Scientist: The target is a DUF5082 domain-containing protein, with this sequence: MSGAIIGYTTALYSLKADISIKKEQIIELSMCRKEIKEAKSTLADANKKMTYPYLTSHTWFGHLADTFDDIREEMASASQEIKGVQLTNLVNRIDEKISDLKSEIHSLEHEIHSVERKIEKEKQKQLEEKRGKSHE

The starting design is a 69-residue minibinder: SILDPLRRWLDKTNEAIAAIERALREVRDIADAGDGDDDDEERERKLEQALENSEEVAAKLRDVIAVFQ

This is the structural model for those sequences.
């Protein structure tokens, strides 16, 4: 096997390995995206549960009402920080990375086709050289 | 980190549970002394529902924290 074919075959193996890694990353990111969507639903349920029933100074014997209102405000603030910004941004970043990986795979597939064509041309060149040597 | 606001929310939910439990003890002590009225029965029902809901919130938050730890 010629050094050129060895070089092309090594490159081909490396390109196919890179694609396999990126496909695994897409699978892992897709699973992570699903977990985040489920957590988002769980947190929406938690947010709903924490606001009901409505409790007043009549319910609290008066002396606890201000304390509980402060606690609820802090819970709502934390819930909004998570729900309104962090989870949405996380899903968007995952979607951007998956899109980038798919584009990288497409580019690597083009490189593989190019290398495969070079391997075929080199094999044809070696066959032509053998035929030429047979006539000498 | 998303863990910081999740843990803050859980900490405050636990504070809410403690406050609700104190209020329930007060209402129940009034009932045990024979001093309770319809308003105290309504307070007890609302506080029991709030406790149940708050414990569910805490459980949901612990589950989500486990996803992100």
């Amino acid at each position: 096997m010629s050094g050129a074919i060895i070089g092309y075959t090594t490159a081909l193996y490396s390109l196919k390995a890179d694609i396999s890694i990126k496909k695994e990353q897409i699978i892992e990111l897709s699973m992570c995206r699903k977990e985040i969507k489920e957590a988002k639903s769980t947190l929406a349920d938690a947010n709903k549960k924490m606001t009901y029933p409505y409790l007043t100074s009549h319910t609290w014997f008066g002396h606890l009402a201000d304390t509980f209102d402060d606690i609820r405000e802090e819970m709502a603030s934390a819930s909004q920080e998570i729900k309104g910004v962090q989870l949405t941004n996380l899903v968007n970043r995952i979607d951007e990375k998956i899109s980038d990986l798919k584009s990288e795979i497409h580019s690597l597939e083009h490189e593989i086709h190019s290398v495969e064509r070079k391997i075929e041309k080199e094999k044809q060149k070696q066959l032509e050289e053998k035929r030429g040597k047979s006539h000498e | 980190s998303i863990l910081d606001p999740l843990r803050r929310w859980l900490d405050k939910t636990n504070e809410a549970i403690a406050a609700i439990e104190r209020a329930l003890r007060e209402v129940r002590d009034i009932a045990d002394a024979g001093d309770g009225d319809d308003d105290d029965e309504e307070r007890e029902r609302k506080l029991e529902q709030a406790l149940e809901n708050s414990e569910e919130v805490a459980a949901k938050l612990r589950d989500v924290i486990a996803v992100f730890q």

Where do they meet?

Colleague: Every structure and binding outcome here is predicted rather than measured. The binder lays two helices along a largely helical site. Its first helix runs from target Leu87 and Ile82, past Met75, to Phe68 and Trp60. Its second returns along the target loop carrying Thr59 and Pro53, then follows target Lys49, Ala46, Thr42 and Ile36.

Scientist: Would the binder bind better or worse after Ser1Thr and Glu26Trp?

Colleague: Worse, by prediction, so the starting design remains the incumbent. Binder position 1 only grazes target Gln86 either way. In the first helix, Glu26 hydrogen-bonds to target His63, whereas tryptophan rests against target Phe61. Giving up that polar bond may be the cost, but the two substitutions are not separated.

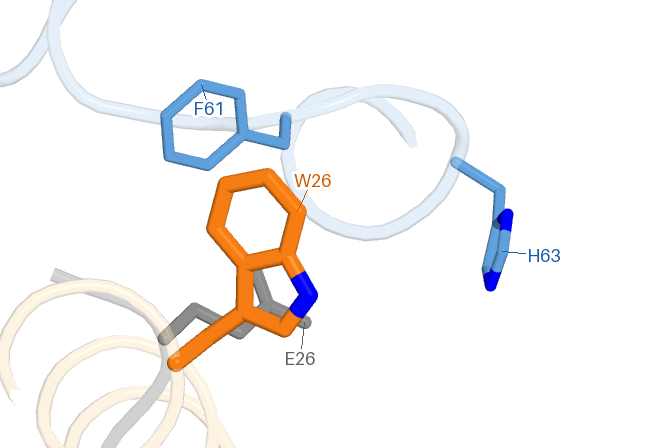
Glu26Trp, with the old side chain gray, the new one orange, and target Phe61 and His63 blue. Here and below, any dashes link polar atoms that lie close in one sampled model; only those that persist from model to model count as bonds in the text.

Scientist: Is Lys60Met likely to harm binding?

Colleague: No, it is predicted to help, and this mutant becomes the incumbent. Lys60, in the binder's second helix, lies against target Thr42, Asp45 and Ala46. Methionine keeps those neighbours and adds target Lys49, while binder Phe68 picks up target Ala39. Plausibly, an uncharged chain sits more comfortably beside the target's lysine than another positive charge does.

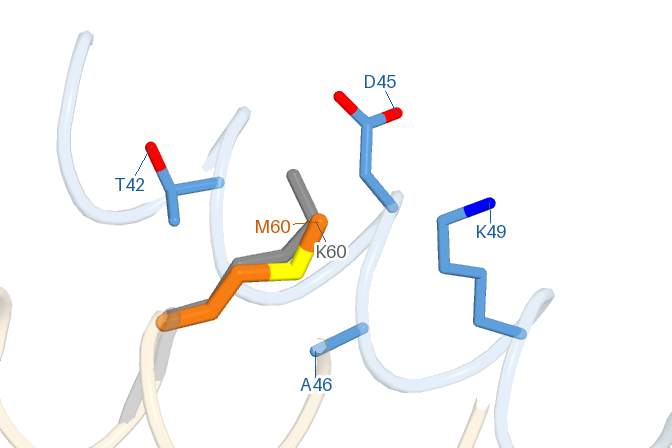
Lys60Met beside target Thr42, Asp45, Ala46 and Lys49.

Scientist: Will the target be bound less tightly after Pro5Ala?

Colleague: No, about equally tightly in the prediction, so the incumbent stays. Near the start of the binder's first helix, alanine meets target Glu81 and Ile82 just as proline does, which suggests the ring is dispensable. Some contacts elsewhere disappear, including the hydrogen bond from binder Glu26 to target His63, so that bond hardly looks essential by itself.

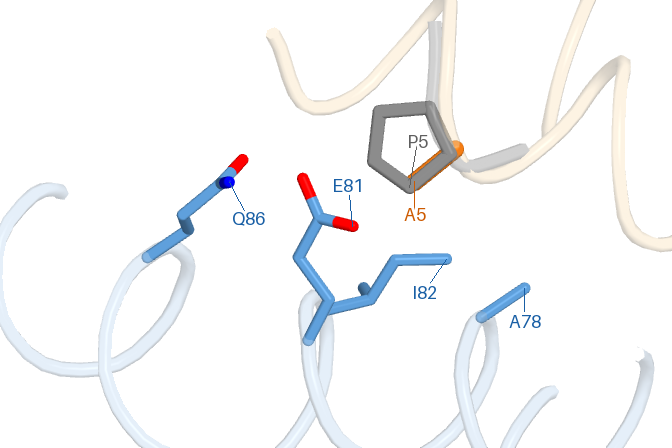
Pro5Ala with target Ala78, Glu81, Ile82 and Gln86.

Scientist: Rank Met60Ser plus Leu61Tyr against the incumbent: which binds more strongly?

Colleague: The incumbent, by a wide predicted margin. Binder Met60 spans the target surface from Thr42 to Lys49, and its neighbour Leu61 just brushes target Leu43. The mutant cannot be placed reliably, so it has no new contacts to interpret. Serine may be too short, tyrosine too bulky, or both.

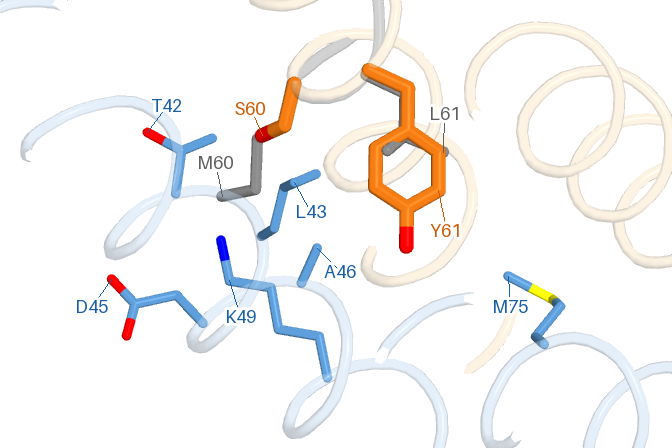
Met60Ser and Leu61Tyr with target Thr42, Leu43, Asp45, Ala46, Lys49 and Met75.

Scientist: What does Asp39His do to the interaction?

Colleague: Nothing notable; the modelled interaction holds, and the incumbent is kept. Asp39, in the loop between the binder's helices, leans on target His58, while histidine finds no lasting partner. Binder Ile2 also loses its hold on target Gln86. Apparently these contacts at opposite ends of the site contribute little.

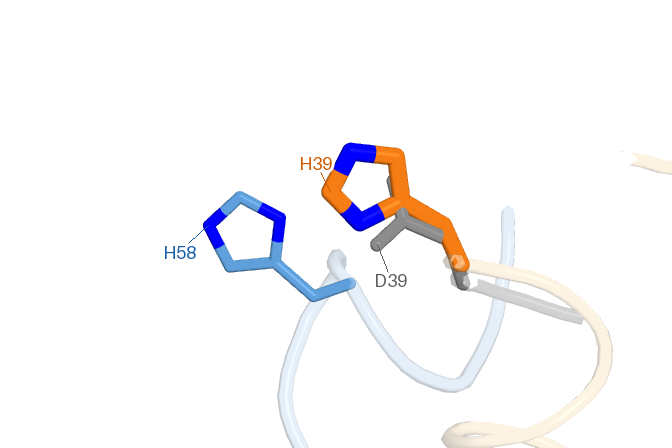
Asp39His near target His58.

Scientist: Would binding be better or worse after Trp9Leu?

Colleague: Better, as computed, and Leu9 is carried forward. Tryptophan in the binder's first helix reaches target Leu43, Ala46, Asn47, Met50, Met75, Ala78, Ser79 and Ile82. Leucine retains only Met75 and Ser79, and binder Leu6 loses target Leu43, but binder Thr13 now reaches target Met75. My inference is that a smaller hydrophobic residue lets the helix settle more comfortably. Touching more residues need not mean fitting better.

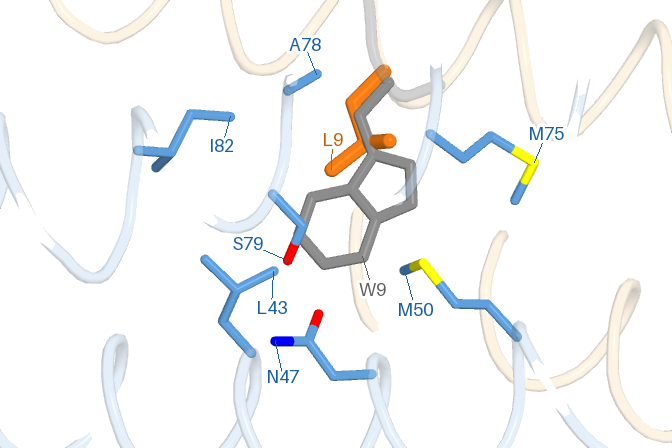
Trp9Leu among target Leu43, Asn47, Met50, Met75, Ala78, Ser79 and Ile82.

Scientist: Are Pro5Ala and Ala23Gly together likely to be harmful?

Colleague: No, they are expected to be beneficial, and both join the incumbent. Binder position 5 stays against target Ile82. Further along the first helix, Ala23 rests on target Trp60, whereas glycine only skims Trp60 and Leu64. Binder Ala19 gains target Phe68, binder Arg22 gains target Leu64, and binder Asp39 hydrogen-bonds to target His58, while binder Glu26 and Val27 leave target Phe61. Removing a methyl group may let this stretch sit differently. Pro5Ala alone looks neutral, but that is with Trp9 present, so glycine cannot take sole credit.

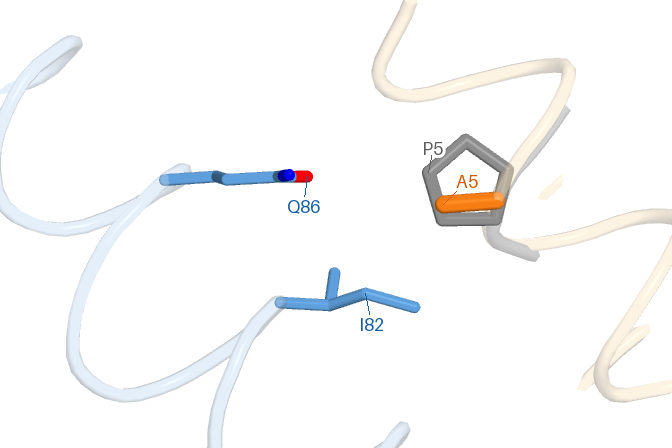
Pro5Ala beside target Ile82 and Gln86.

Scientist: Will the target be held less tightly after Lys46Leu and Met60Gln?

Colleague: No, the predicted grip is about the same, and neither is adopted. In the binder's second helix, Leu46 keeps the lysine's contact with target Thr59 and adds target Pro53. Gln60 keeps target Thr42 and Ala46 but gives up Asp45 and Lys49. Both substitutions could be neutral, or their effects could cancel.

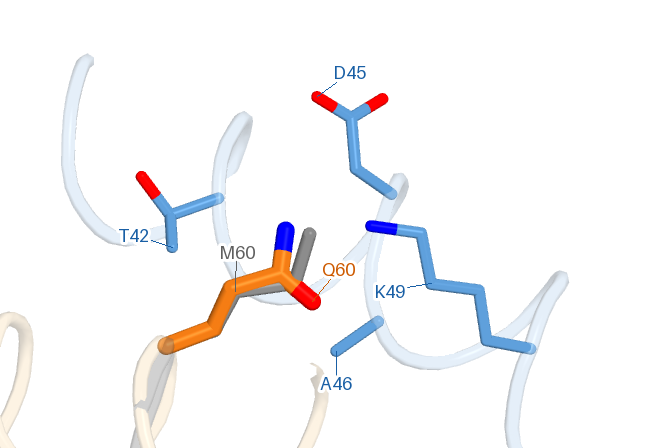
Met60Gln with target Thr42, Asp45, Ala46 and Lys49.

Scientist: Which binds more strongly, the incumbent or a mutant with Leu9Trp and Met60Leu?

Colleague: The incumbent is predicted to be far stronger. Its Leu9 now nestles against target Met50, Met75 and Ser79. Tryptophan spreads back over its broader patch, and binder Thr13 loses target Met75. Leu60 keeps the methionine's partners except target Lys49. This agrees with tryptophan being too bulky here, although the branched leucine at 60 may share the blame.

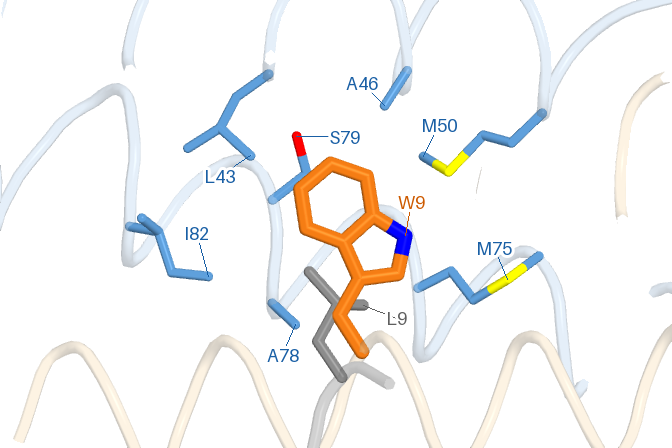
Leu9Trp among target Leu43, Ala46, Met50, Met75, Ala78, Ser79 and Ile82.

Scientist: Say what Phe68Tyr does to the interaction with the target.

Colleague: It loosens the modelled interaction. Binder Phe68, at the end of the second helix, sits against target Ile36 and Leu87. Tyrosine makes only glancing contact with those and target Ala39. Its hydroxyl probably suits this greasy patch poorly, since burying a polar group without a hydrogen-bond partner is costly. Phenylalanine stays.

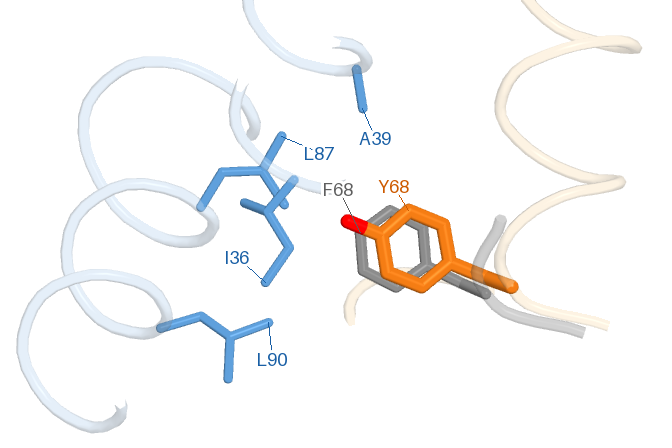
Binder Phe68Tyr with target Ile36, Ala39, Leu87 and Leu90.

Scientist: Would the binder do better or worse with Leu6Met?

Colleague: Far worse, according to the prediction. Leu6, early in the first helix, contacts target Ile82. With methionine the binder adopts a different pose, placing that side chain by target Leu90, Arg93 and Ile94. Both residues are hydrophobic, so leucine's compact, branched shape may be what helps hold the incumbent's alignment.

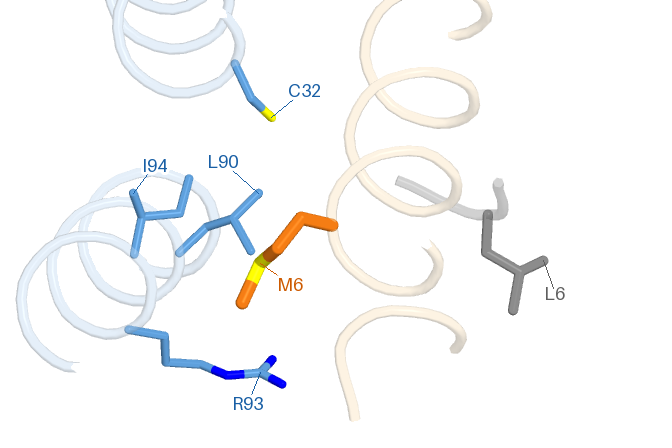
Leu6Met, with the old binder laid onto the new pose, near target Cys32, Leu90, Arg93 and Ile94.

Scientist: Is Met60Gln on its own likely to be harmful?

Colleague: No, it is predicted to be neutral, and Met60 remains. Glutamine again touches target Thr42 and Ala46 without Asp45 or Lys49, so reaching Lys49 seems unnecessary. Methionine and glutamine are both fairly long, flexible and uncharged, which suggests that the gain over lysine comes from removing positive charge while keeping reach. It also implies that Lys46Leu does little in the earlier pair.

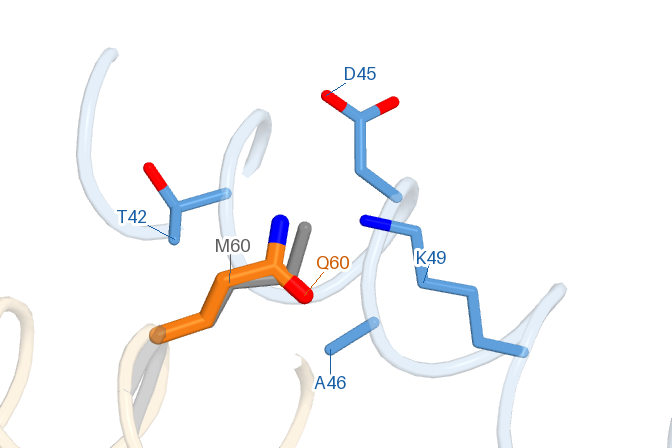
Met60Gln beside target Thr42, Asp45, Ala46 and Lys49.

Scientist: Will the target be bound less tightly after Val57Met?

Colleague: Yes, much less tightly, as modelled. Val57, midway along the binder's second helix, fits against target Ala46, Lys49 and Met50. Methionine loses Lys49 and extends to target Met75, while binder Ala19 parts from target Phe68. The longer chain may crowd the centre of the interface and disturb the neighbouring helix.

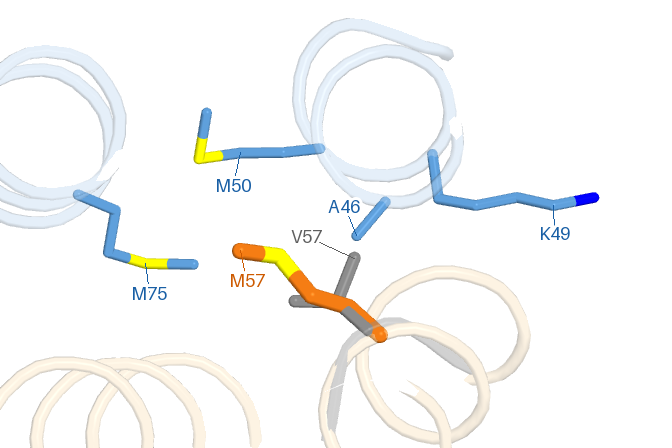
Val57Met with target Ala46, Lys49, Met50 and Met75.

Scientist: How does Ala50Phe rank against the incumbent?

Colleague: The incumbent is expected to bind much more strongly. Ala50, in the binder's second helix, sits against Pro53 in the target's loop. Phenylalanine instead meets target Phe68, Arg72 and Met75, and the binder moves: its Ile2 leaves target Gln86 and Leu87 for Arg93, Ile94 and Lys97. There seems to be no room for a ring in the original arrangement.

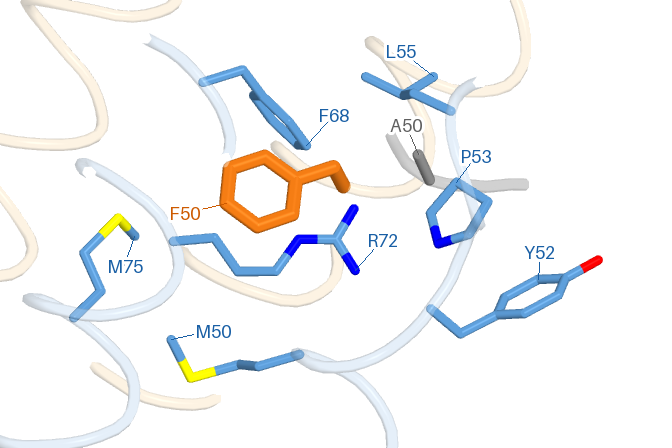
Ala50Phe among target Met50, Tyr52, Pro53, Leu55, Phe68, Arg72 and Met75.

Scientist: What does Val57Asn do to the interaction?

Colleague: It greatly loosens it, in the prediction. Asparagine touches the same target residues as valine, Ala46, Lys49 and Met50, so the local contacts alone don't explain this. A likely cause is burial of a polar amide against mostly nonpolar surface. Further away, binder Ala19 and Arg22 lose target Phe68 and Leu64, respectively. Valine is retained.

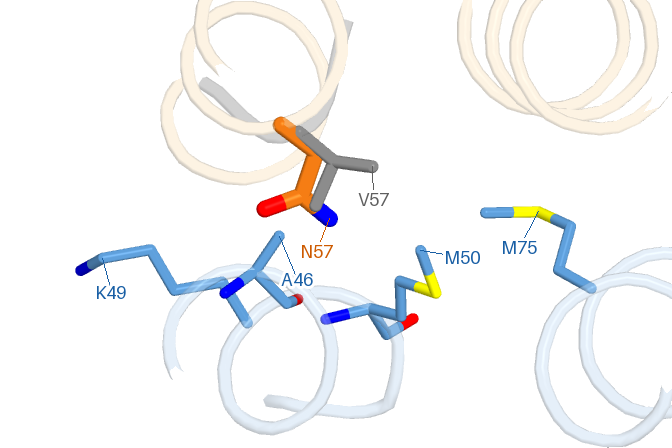
Val57Asn with target Ala46, Lys49, Met50 and Met75.

Scientist: Would the binder bind better or worse after Glu26Gln?

Colleague: Neither; predicted binding is similar, and the incumbent stands. Binder Glu26 now only brushes target Trp60 and Leu64, and glutamine brushes just Leu64. Charge seems unimportant at this edge. Binder Ile20 loses target Trp60, and binder Lys46 loses target Thr59, without evident cost.

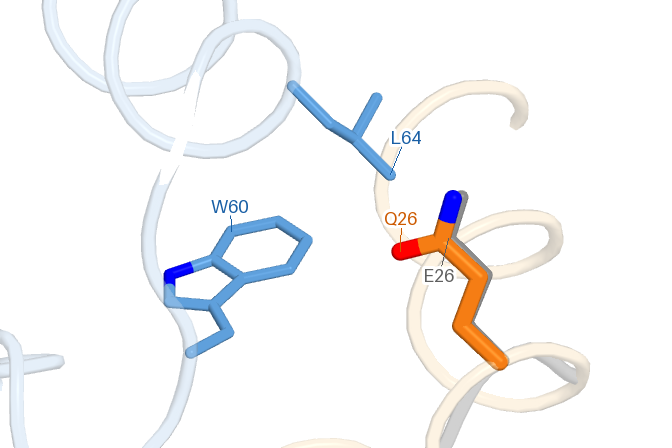
Glu26Gln near target Trp60 and Leu64.

Scientist: Which design is best overall?

Colleague: The one carrying Pro5Ala, Trp9Leu, Ala23Gly and Lys60Met. It is predicted to bind far better than the start, with a confidently modelled interface. Its sequence is: SILDALRRLLDKTNEAIAAIERGLREVRDIADAGDGDDDDEERERKLEQALENSEEVAAMLRDVIAVFQ

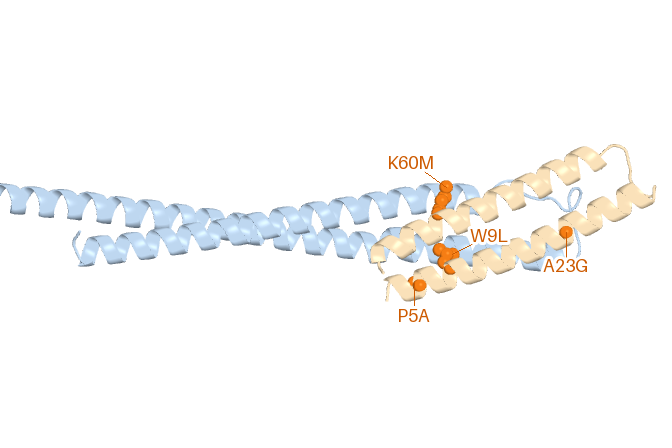
The whole final complex, with the target pale blue, the binder pale orange, and side chains that differ from the start as orange spheres.

Scientist: So what does this target want from a binder?

Colleague: The predictions favor nonpolar side chains of closely matched size. On the first helix, that means Leu6 against target Ile82, and Leu9 against target Met50, Met75 and Ser79, with Ala5 and Gly23 helpful as a pair. On the second, it means small Ala50 at target Pro53, compact Val57 at target Ala46 and Met50, and Phe68 at target Ile36 and Leu87. Binder position 60 does best with a flexible, uncharged chain, methionine or glutamine, over target Thr42 and Ala46.

Around that core, binder Lys12 and Glu56 form modelled salt bridges with target Glu74 and Lys49, and binder Arg43 and Asn53 hydrogen-bond to the target loop's backbone, though no mutant tests their worth. Binder positions 39 and 46 appear tolerant, and 26 accepts glutamine.

The predictions argue against tryptophan at binder position 9, lysine at 60, extra bulk at 50 or 57, and polar groups at 57 or 68. They also disfavor methionine at 6, where even a conservative-looking substitution changes the pose.